The protein to be bound was the TonB C-terminal domain-containing protein from Hymenobacter, of which the chain shown may be a single domain. The binder was a minibinder of 67 residues.

Target sequence: MACAQQVFLPKVAPNANVGDIAFDPATDRADFKRCGEGQYDVPQYYQSKTAYAGGTQALRQLLVTPSLPRGTAALSGYVTVRFLVNCHGDTDRFRVTQIDADYRPAQFSPALVAELLRRTKALHGWQPGHFPGPGAHQGEALDCYCYLMFKIIHGRVVDILP
Starting binder sequence: MKELLDVLPKKERDEHEGEYGSLRAELVLVRGMAEKKGIDLDAEIARIEKAIEESYEATAAAAKRNN

Predicted complex (target, then binder):
């Protein structure tokens, strides 16, 4: 599984510049709470890992179906939904970015993007990340960032990465 | 990038494509935020740009191992 198989010891320099998602009262849940607020910085997906029950195959089956709105046939690229998974597996802080196949800013069909976001928000079954290695907190669940990247070819979602 | 990814086995390709793409998406987001909000995010942008370079290099190294 792409999310479940990442080891938090980097093979190459980590993507340490993936920033924190600041709380935004206009879009975020008032009832979502970080478990480690004031105790630790939220690990990025390269330092700790959450997993969805059933893995990437379950995610593809739930999120990529023929009922998705069709996008613009000429447009290919990626829609990325980034979010936080807390130590209980609850989610919030969803942010969407859109890029084309040349990694430039893009805008896919608003109906498609809104539905991908809605489906991602509706997921239940995230398993929290855990503290690695020896230490006082070894094995404890923790908050962690996660992302889903929807690969789009000619207006159709063809895969979820990683 | 596409040529490097195309020689990788699917599982490894998905990981590298996801990492690189997410960093490129983050760069677009942060640059847009800096412009719209009139705030100085040059340090954040530089860190993302460095991570993009490192991701590209990791992908290129993986492509060599699979040739």
């Amino acid at each position: 599984m792409a999310c479940a198989q990442q080891v938090f010891l980097p093979k190459v320099a980590p993507n340490a510049n993936v920033g924190d998602i600041a709380f935004d009262p206009a879009t975020d849940r008032a009832d979502f709470k970080r478990c480690g607020e004031g105790q630790y910085d939220v690990p990025q997906y390269y330092q700790s890992k959450t997993a969805y029950a059933g893995g990437t195959q379950a995610l593809r089956q739930l999120l990529v179906t023929p009922s998705l709105p069709r996008g613009t046939a000429a447009l290919s690229g990626y829609v990325t939904v980034r979010f936080l998974v807390n130590c209980h597996g609850d989610t919030d802080r969803f942010r969407v970015t859109q890029i084309d196949a040349d990694y430039r800013p893009a805008q896919f069909s608003p109906a498609l993007v809104a539905e991908l976001l809605r489906r991602t928000k509706a997921l239940h079954g995230w398993q929290p990340g855990h503290f690695p290695g020896p230490g006082a907190h070894q094995g404890e669940a923790l908050d962690c960032y996660c992302y889903l990247m929807f690969k789009i070819i000619h207006g159709r979602v063809v895969d979820i990465l990683p | 990038m596409k040529e490097l990814l195309d020689v990788l086995p699917k599982k490894e390709r998905d990981e590298h494509e996801g990492e690189y793409g997410s960093l490129r998406a983050e760069l677009v987001l942060v640059r847009g935020m800096a412009e719209k909000k009139g705030i100085d995010l040059d340090a954040e942008i530089a860190r993302i740009e460095k991570a993009i370079e490192e991701s590209y290099e990791a992908t290129a190294a993986a492509a060599k191992r699979n040739n």

The site on the target combined strands, loops and a little helix. Y78, T80, R82, T97, I99, Y147, M149, K151, D159 and L161 lay in strands; V12, P14, N15, Y45, D102, Y103, P105 and P162 lay in loops; V18, G19 and R60 were helical. It therefore offered aromatic and aliphatic surface interspersed with charge of both signs. In the starting design, helix 2 of the binder supplied most of the interface. Its K10 formed a salt bridge with target D159, its E17 engaged Y78 and K151, its E26 paired with R82, and its V28 packed against I99 and P105. Both the structures and the effects on binding were computed, the latter by scoring modelled interfaces, and nothing was measured. Each mutant below was compared with the parent, the best design up to that point.

The first mutant carried two replacements, E19M in helix 2 and I48D in helix 3. In the parent, E19 only grazed target Y147, and I48 had no lasting contact. The double mutant is expected to reduce affinity by a large margin. The model could not place it reliably on the target, so its new contacts cannot be read, and the two replacements cannot be judged separately.

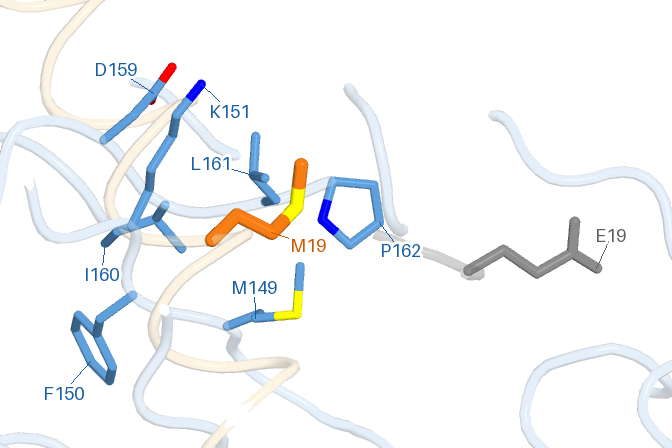
E19M of the binder, laid onto the earlier design's pose, near target residues K151, D159 and L161, with the old side chain in gray, the new one in orange and the target in blue. These views use one predicted model apiece and draw its polar contacts as dashes; a bond that most other predictions lack is treated as absent in the text.

G18F placed a large aromatic ring in helix 2, where the glycine had made only slight contact with target Y147, M149 and L161. Affinity is expected to stay about the same. The phenylalanine packed against Y45, Y147, M149, L161 and P162, while the binder shifted in its pose. The added nonpolar contact suited this surface, but the shift may have offset the gain.

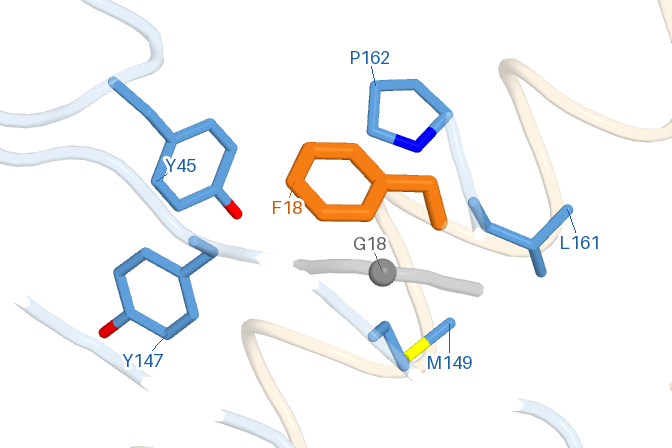
G18F of the binder beside target residues Y45, Y147, M149, L161 and P162.

R47Q changed helix 3, where the arginine came only loosely near target N17. The mutant is predicted to bind about as well as the parent. Q47 had no lasting contact either, and removing a positive charge that did little at the interface probably cost little.

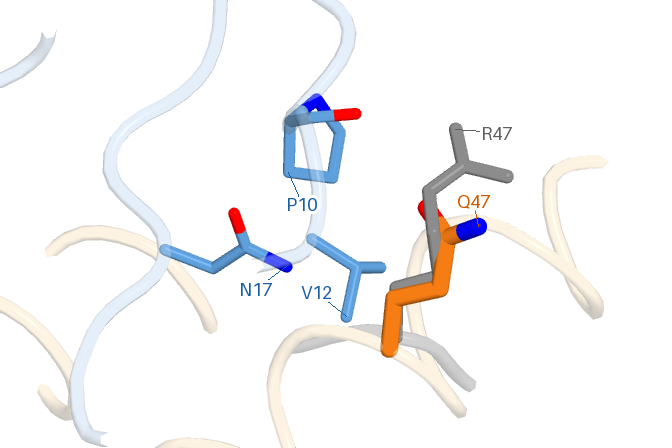
R47Q of the binder, with target residues P10, V12 and N17.

V28Q replaced a helix 2 valine that packed on target I99 and P105. This replacement is expected to hurt binding. Q28 kept its packing on P105 but lost I99, and the pose moved. A polar amide was probably a poor substitute for an aliphatic side chain against isoleucine.

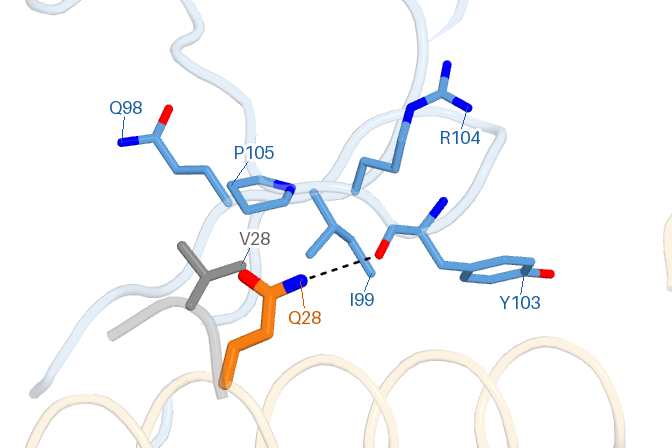
V28Q of the binder beside target residues I99, Y103 and P105.

L23K exchanged a helix 2 leucine, which had no steady contact with the target, for a charged lysine. The predicted loss of affinity was large. No trustworthy placement of the mutant was obtained, so the contacts do not explain the result. The leucine may have served the binder's own packing, a role that a charged side chain would fill badly.

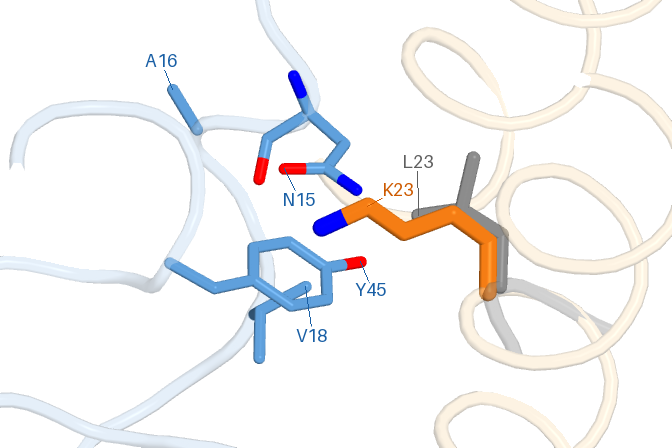
L23K of the binder, laid onto the earlier design's pose, near target residues N15, A16, V18 and Y45.

The next mutant combined G18F with a second helix 2 replacement, G21A. In the parent, G18 lightly touched target Y147, M149 and L161, and G21 lightly touched I99, Y103 and M149. Together the replacements are expected to enhance affinity, and this double mutant became the parent. F18 again packed on Y45, Y147, M149, L161 and P162, while A21 packed on Y78 and M149. D14 gained packing on P162, although S22 lost its hydrogen bond to Y45. Since G18F alone had made little difference, the gain appeared only with G21A present. The added methyl group may have improved the fit, but G21A was not tested by itself.

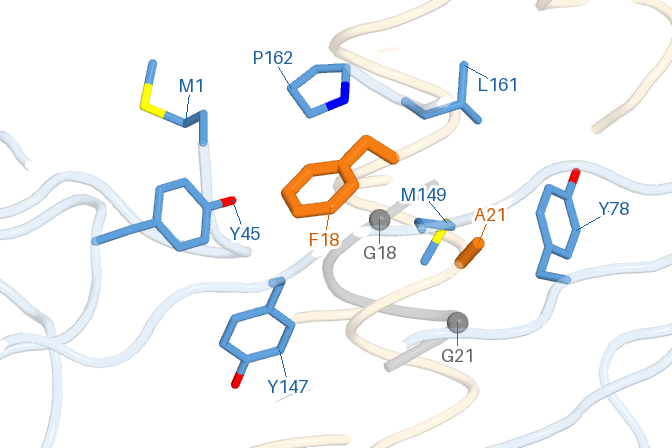
G18F and G21A of the binder, with target residues Y45, Y78, Y147, M149, L161 and P162.

E17Q removed the negative charge from a central helix 2 residue. E17 had formed a hydrogen bond to target Y78, a salt bridge with K151, and packing on Y78, K151 and L161. The mutant is expected to bind far less well. Q17 still reached Y78 and L161 and added a hydrogen bond to Y103, but its contact with K151 was gone. The neutral amide could not replace the salt bridge, which is the likeliest reason for the loss. The pose also shifted, and D14 no longer packed on P162.

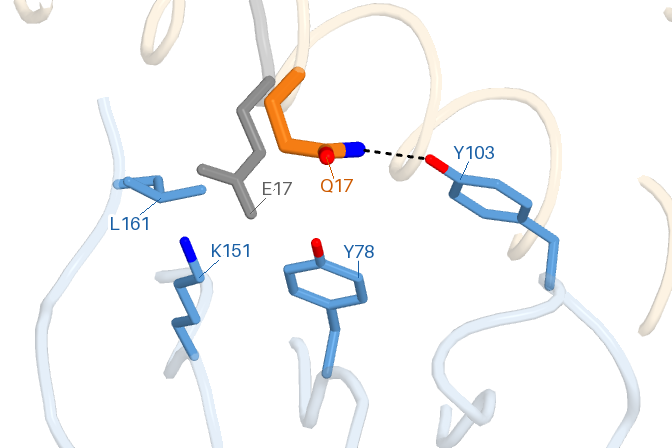
E17Q of the binder beside target residues Y78, Y103, K151 and L161.

D14E and R24E were introduced together in helix 2. D14 had packed on target L161 and P162 despite lying near the like-charged D159, and R24 had packed on Y103. The pair is expected to reduce affinity. E14 remained close to D159 and kept L161 but not P162, while E24 still packed on Y103. The salt bridge between the binder's K10 and D159 was also lost as the pose shifted, which may account for part of the decline. The share of each replacement is unknown.

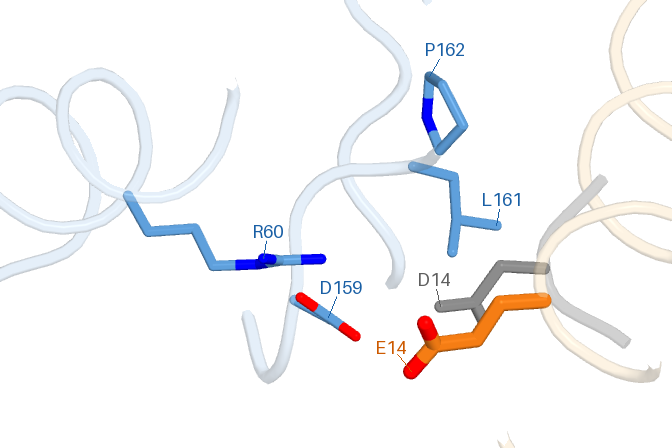
D14E of the binder, with target residues R60, D159, L161 and P162.

L23V in helix 2 was paired with L41F in the loop before helix 3. L23 had no lasting target contact, and L41 just brushed V18. This mutant is expected to hurt binding severely. Its placement on the target was too uncertain to interpret, so neither the cause nor the responsible replacement could be identified.

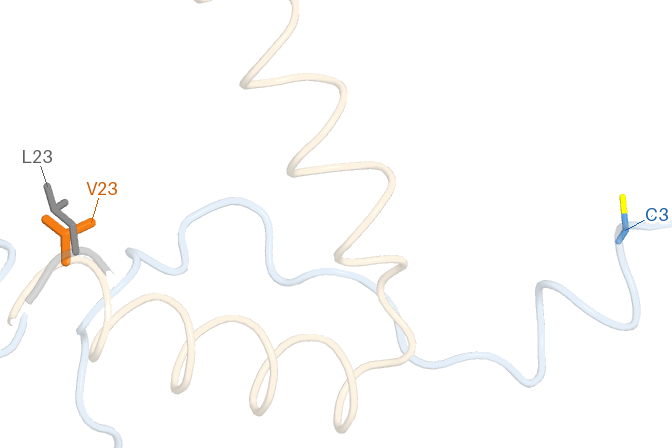
L23V of the binder, with target residue C3 nearby.

E19Y and L23M altered two helix 2 residues that had no steady contact with the target in the parent. Affinity is predicted to fall sharply. Y19 packed on target Q5 and its side chain formed a hydrogen bond to that residue's backbone, M23 packed on V7, and E26 formed a hydrogen bond to Y147. D14, however, lost P162 as the pose shifted. The new contacts evidently did not compensate in the prediction, and they do not show why.

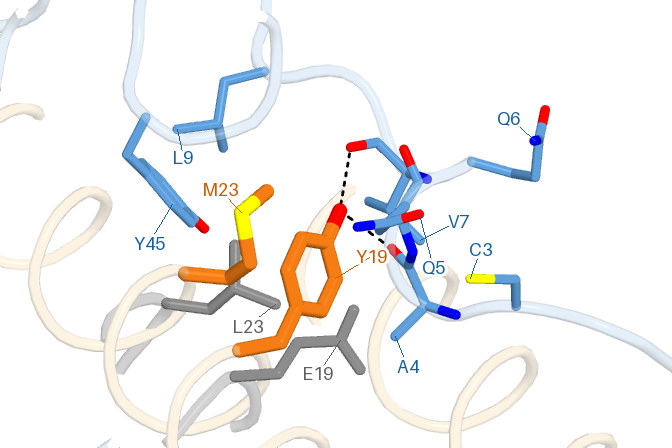
E19Y and L23M of the binder near target residues Q5, V7 and Y45.

K37Q lay at the far end of helix 2, where the lysine had no lasting contact with the target. The replacement is expected to make no real difference to affinity. Q37 was equally uninvolved, in keeping with a position outside the interface, even though the pose moved somewhat.

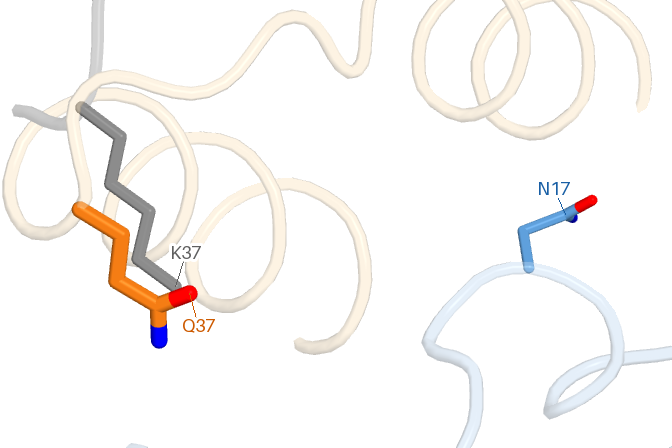
K37Q of the binder, with target residue N17.

L29R replaced a helix 2 leucine that made only marginal contact with target T97. The mutant is expected to enhance affinity, and it became the parent. The side chain of R29 formed a hydrogen bond to the backbone of V18 and packed on R82, although the two arginines carried like charge. Elsewhere, E26 gained a salt bridge with R82, and S22 packed on Y45 and formed a hydrogen bond to it, while D14 lost P162. A long polar side chain probably suited this position better than leucine because it could reach a hydrogen-bonding partner.

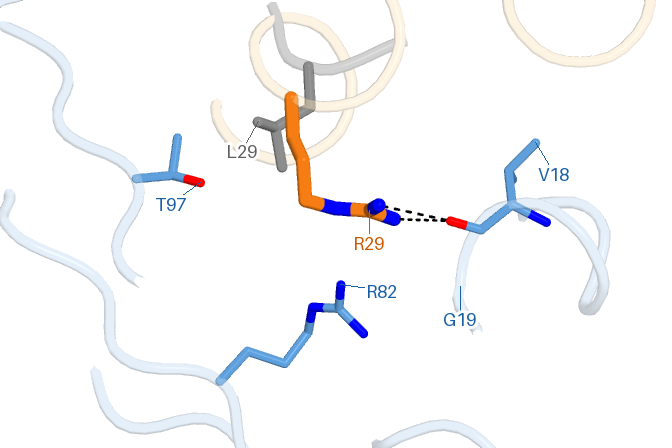
L29R of the binder beside target residues V18, G19, R82 and T97.

E15F put an aromatic ring at a helix 2 position without a steady target contact. Predicted affinity was essentially unchanged. F15 found no lasting partner either, so the loss of charge and the gain in size probably had little to act upon.

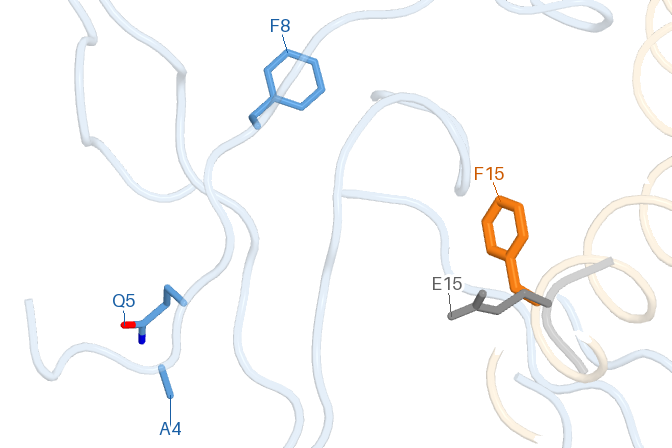
E15F of the binder, with target residues A4, Q5 and F8.

L23R and E26R brought two positive charges into helix 2. L23 had lightly touched target Y45, whereas E26 had formed a salt bridge with R82 and packed on Y147. The double mutant is expected to reduce affinity. R26 packed on P14, N15 and A16 instead, and R23 came only loosely near A13, P14 and N15. In the shifted pose, F18 lost L161 and P162, and S22 lost its hydrogen bond to Y45. Reversing the charge at position 26 removed the salt bridge with R82, a plausible contributor, but the effect of L23R could not be separated from it.

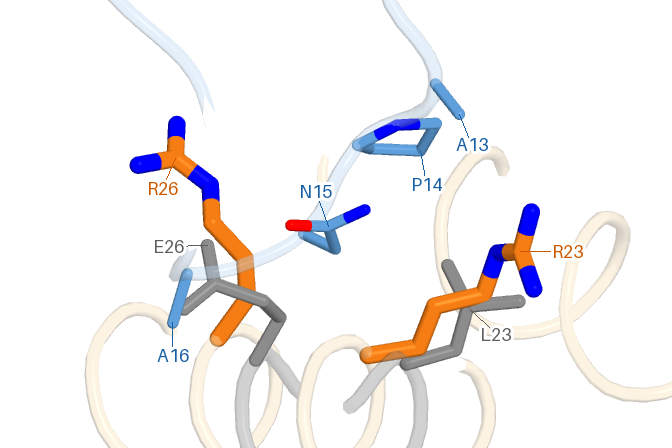
L23R and E26R of the binder, with the old binder laid onto the new pose, near target residues A13, P14, N15 and A16.

E15P returned to position 15, where the glutamate had no steady contact with the target. This replacement is expected to be strongly harmful. P15 made no lasting contact itself, but D14 lost L161 and K10 lost its salt bridge with D159, while R13 formed one with D159 instead. Proline fits poorly within a helix, so it probably disturbed the segment that positioned these neighbours.

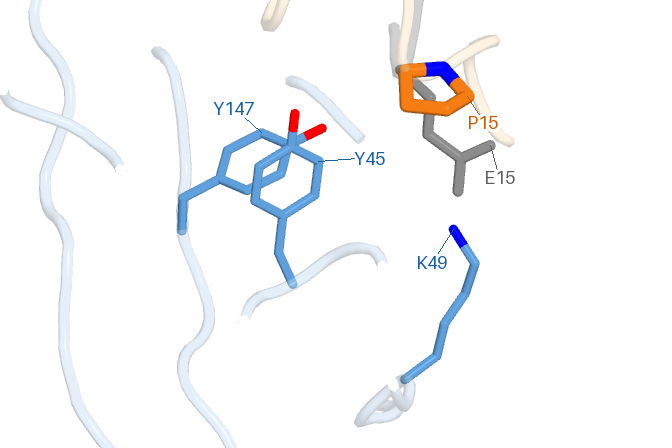
E15P of the binder, with the old binder laid onto the new pose, near target residues Y45, K49 and Y147.

E44F changed helix 3, where the glutamate packed on target V18. A marked loss of affinity is predicted. F44 had no steady contact, and the binder's V30 and L41 also lost their packing on V18 as the pose shifted. The bulkier ring may not have fitted in the space the glutamate had occupied.

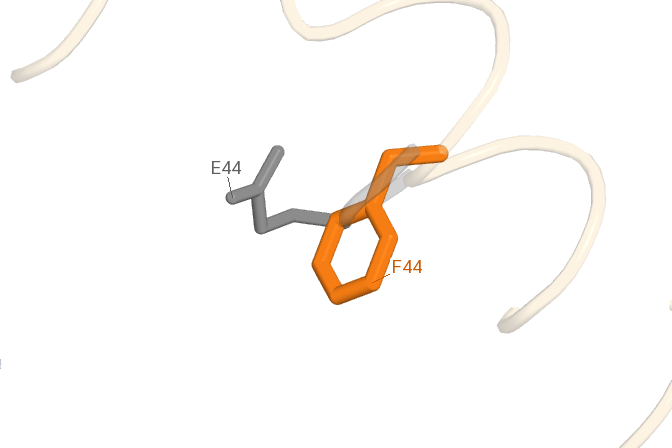
E44F of the binder, with the old binder laid onto the new pose and no target residue near enough to be drawn.

F18H tested the aromatic position in helix 2 again. F18 had packed on target Y45, Y147, M149, L161 and P162. Affinity is expected to remain about the same. H18 packed on F8, Y147, M149, L161 and P162 and formed a hydrogen bond to Y147. S22 lost its contacts with Y45, and E26 exchanged its salt bridge with R82 for a hydrogen bond to Y45. The smaller, more polar ring retained much of the original packing, which may explain why little changed overall.

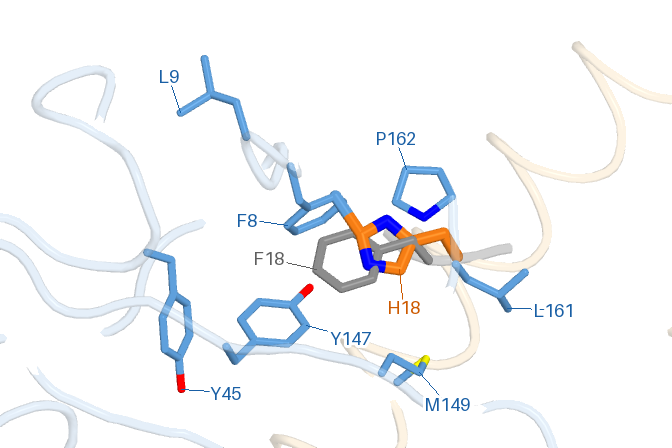
F18H of the binder beside target residues F8, Y45, Y147, M149, L161 and P162.

E17D and E19L were combined in helix 2. E17 had bonded to target Y78, formed a salt bridge with K151, and packed on Y78, K151 and L161, whereas E19 had no lasting contact. The pair is expected to reduce affinity greatly. D17 kept the hydrogen bond and the salt bridge but no longer packed on K151, perhaps because its side chain was shorter. L19 gained no steady contact, and in the shifted pose V30 and L41 lost V18. The contributions of the two replacements remained unresolved.

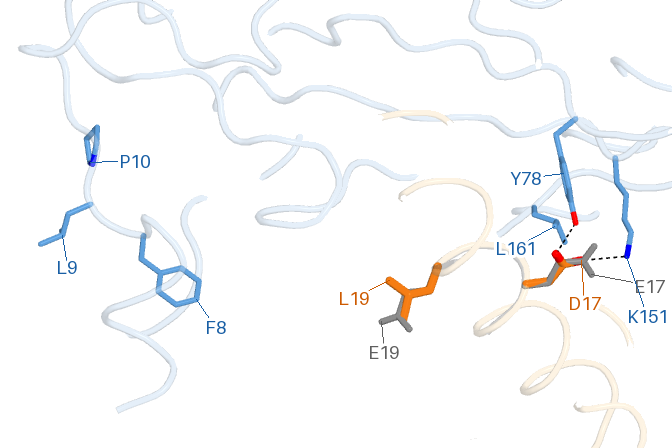
E17D and E19L of the binder, with target residues F8, Y78, K151 and L161.

E54A removed a charged side chain from helix 3 that had no steady contact with the target. The predicted affinity was practically the same as the parent's. A54 was likewise uninvolved, consistent with a position that mattered little to the interface.

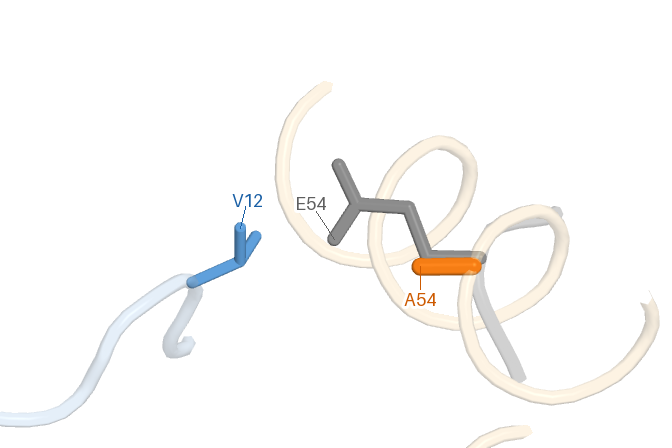
E54A of the binder, with target residue V12.

The best design overall was therefore the mutant carrying G18F, G21A and L29R, and its predicted affinity was far better than that of the starting design.

Final binder sequence: MKELLDVLPKKERDEHEFEYASLRAELVRVRGMAEKKGIDLDAEIARIEKAIEESYEATAAAAKRNN

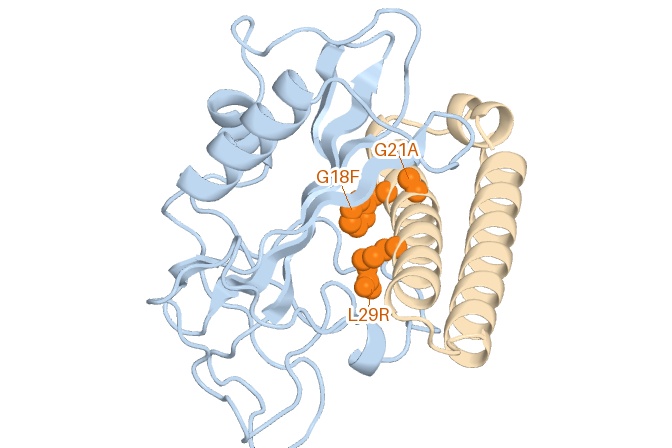
The whole modelled complex, with the target in pale blue, the binder in pale orange, and the side chains at positions 18, 21 and 29 as orange spheres.

Taken together, the predictions favored a binder whose helix 2 matched the target's mixture of greasy and charged surface. At position 18, an aromatic side chain suited the patch formed by Y45, Y147, M149, L161 and P162, and phenylalanine and histidine were predicted to perform similarly. Alanine at position 21 was favorable alongside F18, though its separate effect was unknown. Position 28 called for an aliphatic side chain against I99 and P105, as glutamine was predicted to be worse.

Charge had to be matched to its partner. Position 17 favored glutamate, which faced Y78 and K151: losing the charge was costly, and shortening the side chain was unfavorable in combination with E19L. E26 suited R82, and K10 suited D159, although neither pairing was isolated by a single replacement. Arginine at position 29 was favored for reaching the backbone of V18, and glutamate was preferred to phenylalanine at position 44, near the same residue.

Some positions mattered without touching the target firmly. Every mutant altered at L23 was predicted to be worse, but only the lysine replacement was tested alone; every mutant altered at E19 was also worse, always with a second replacement present. Both residues were best left unchanged. Proline was to be avoided at position 15, where phenylalanine was tolerated. The single replacements tried at positions 37, 47 and 54 had little predicted effect, so these sites offered more freedom than the central face of helix 2.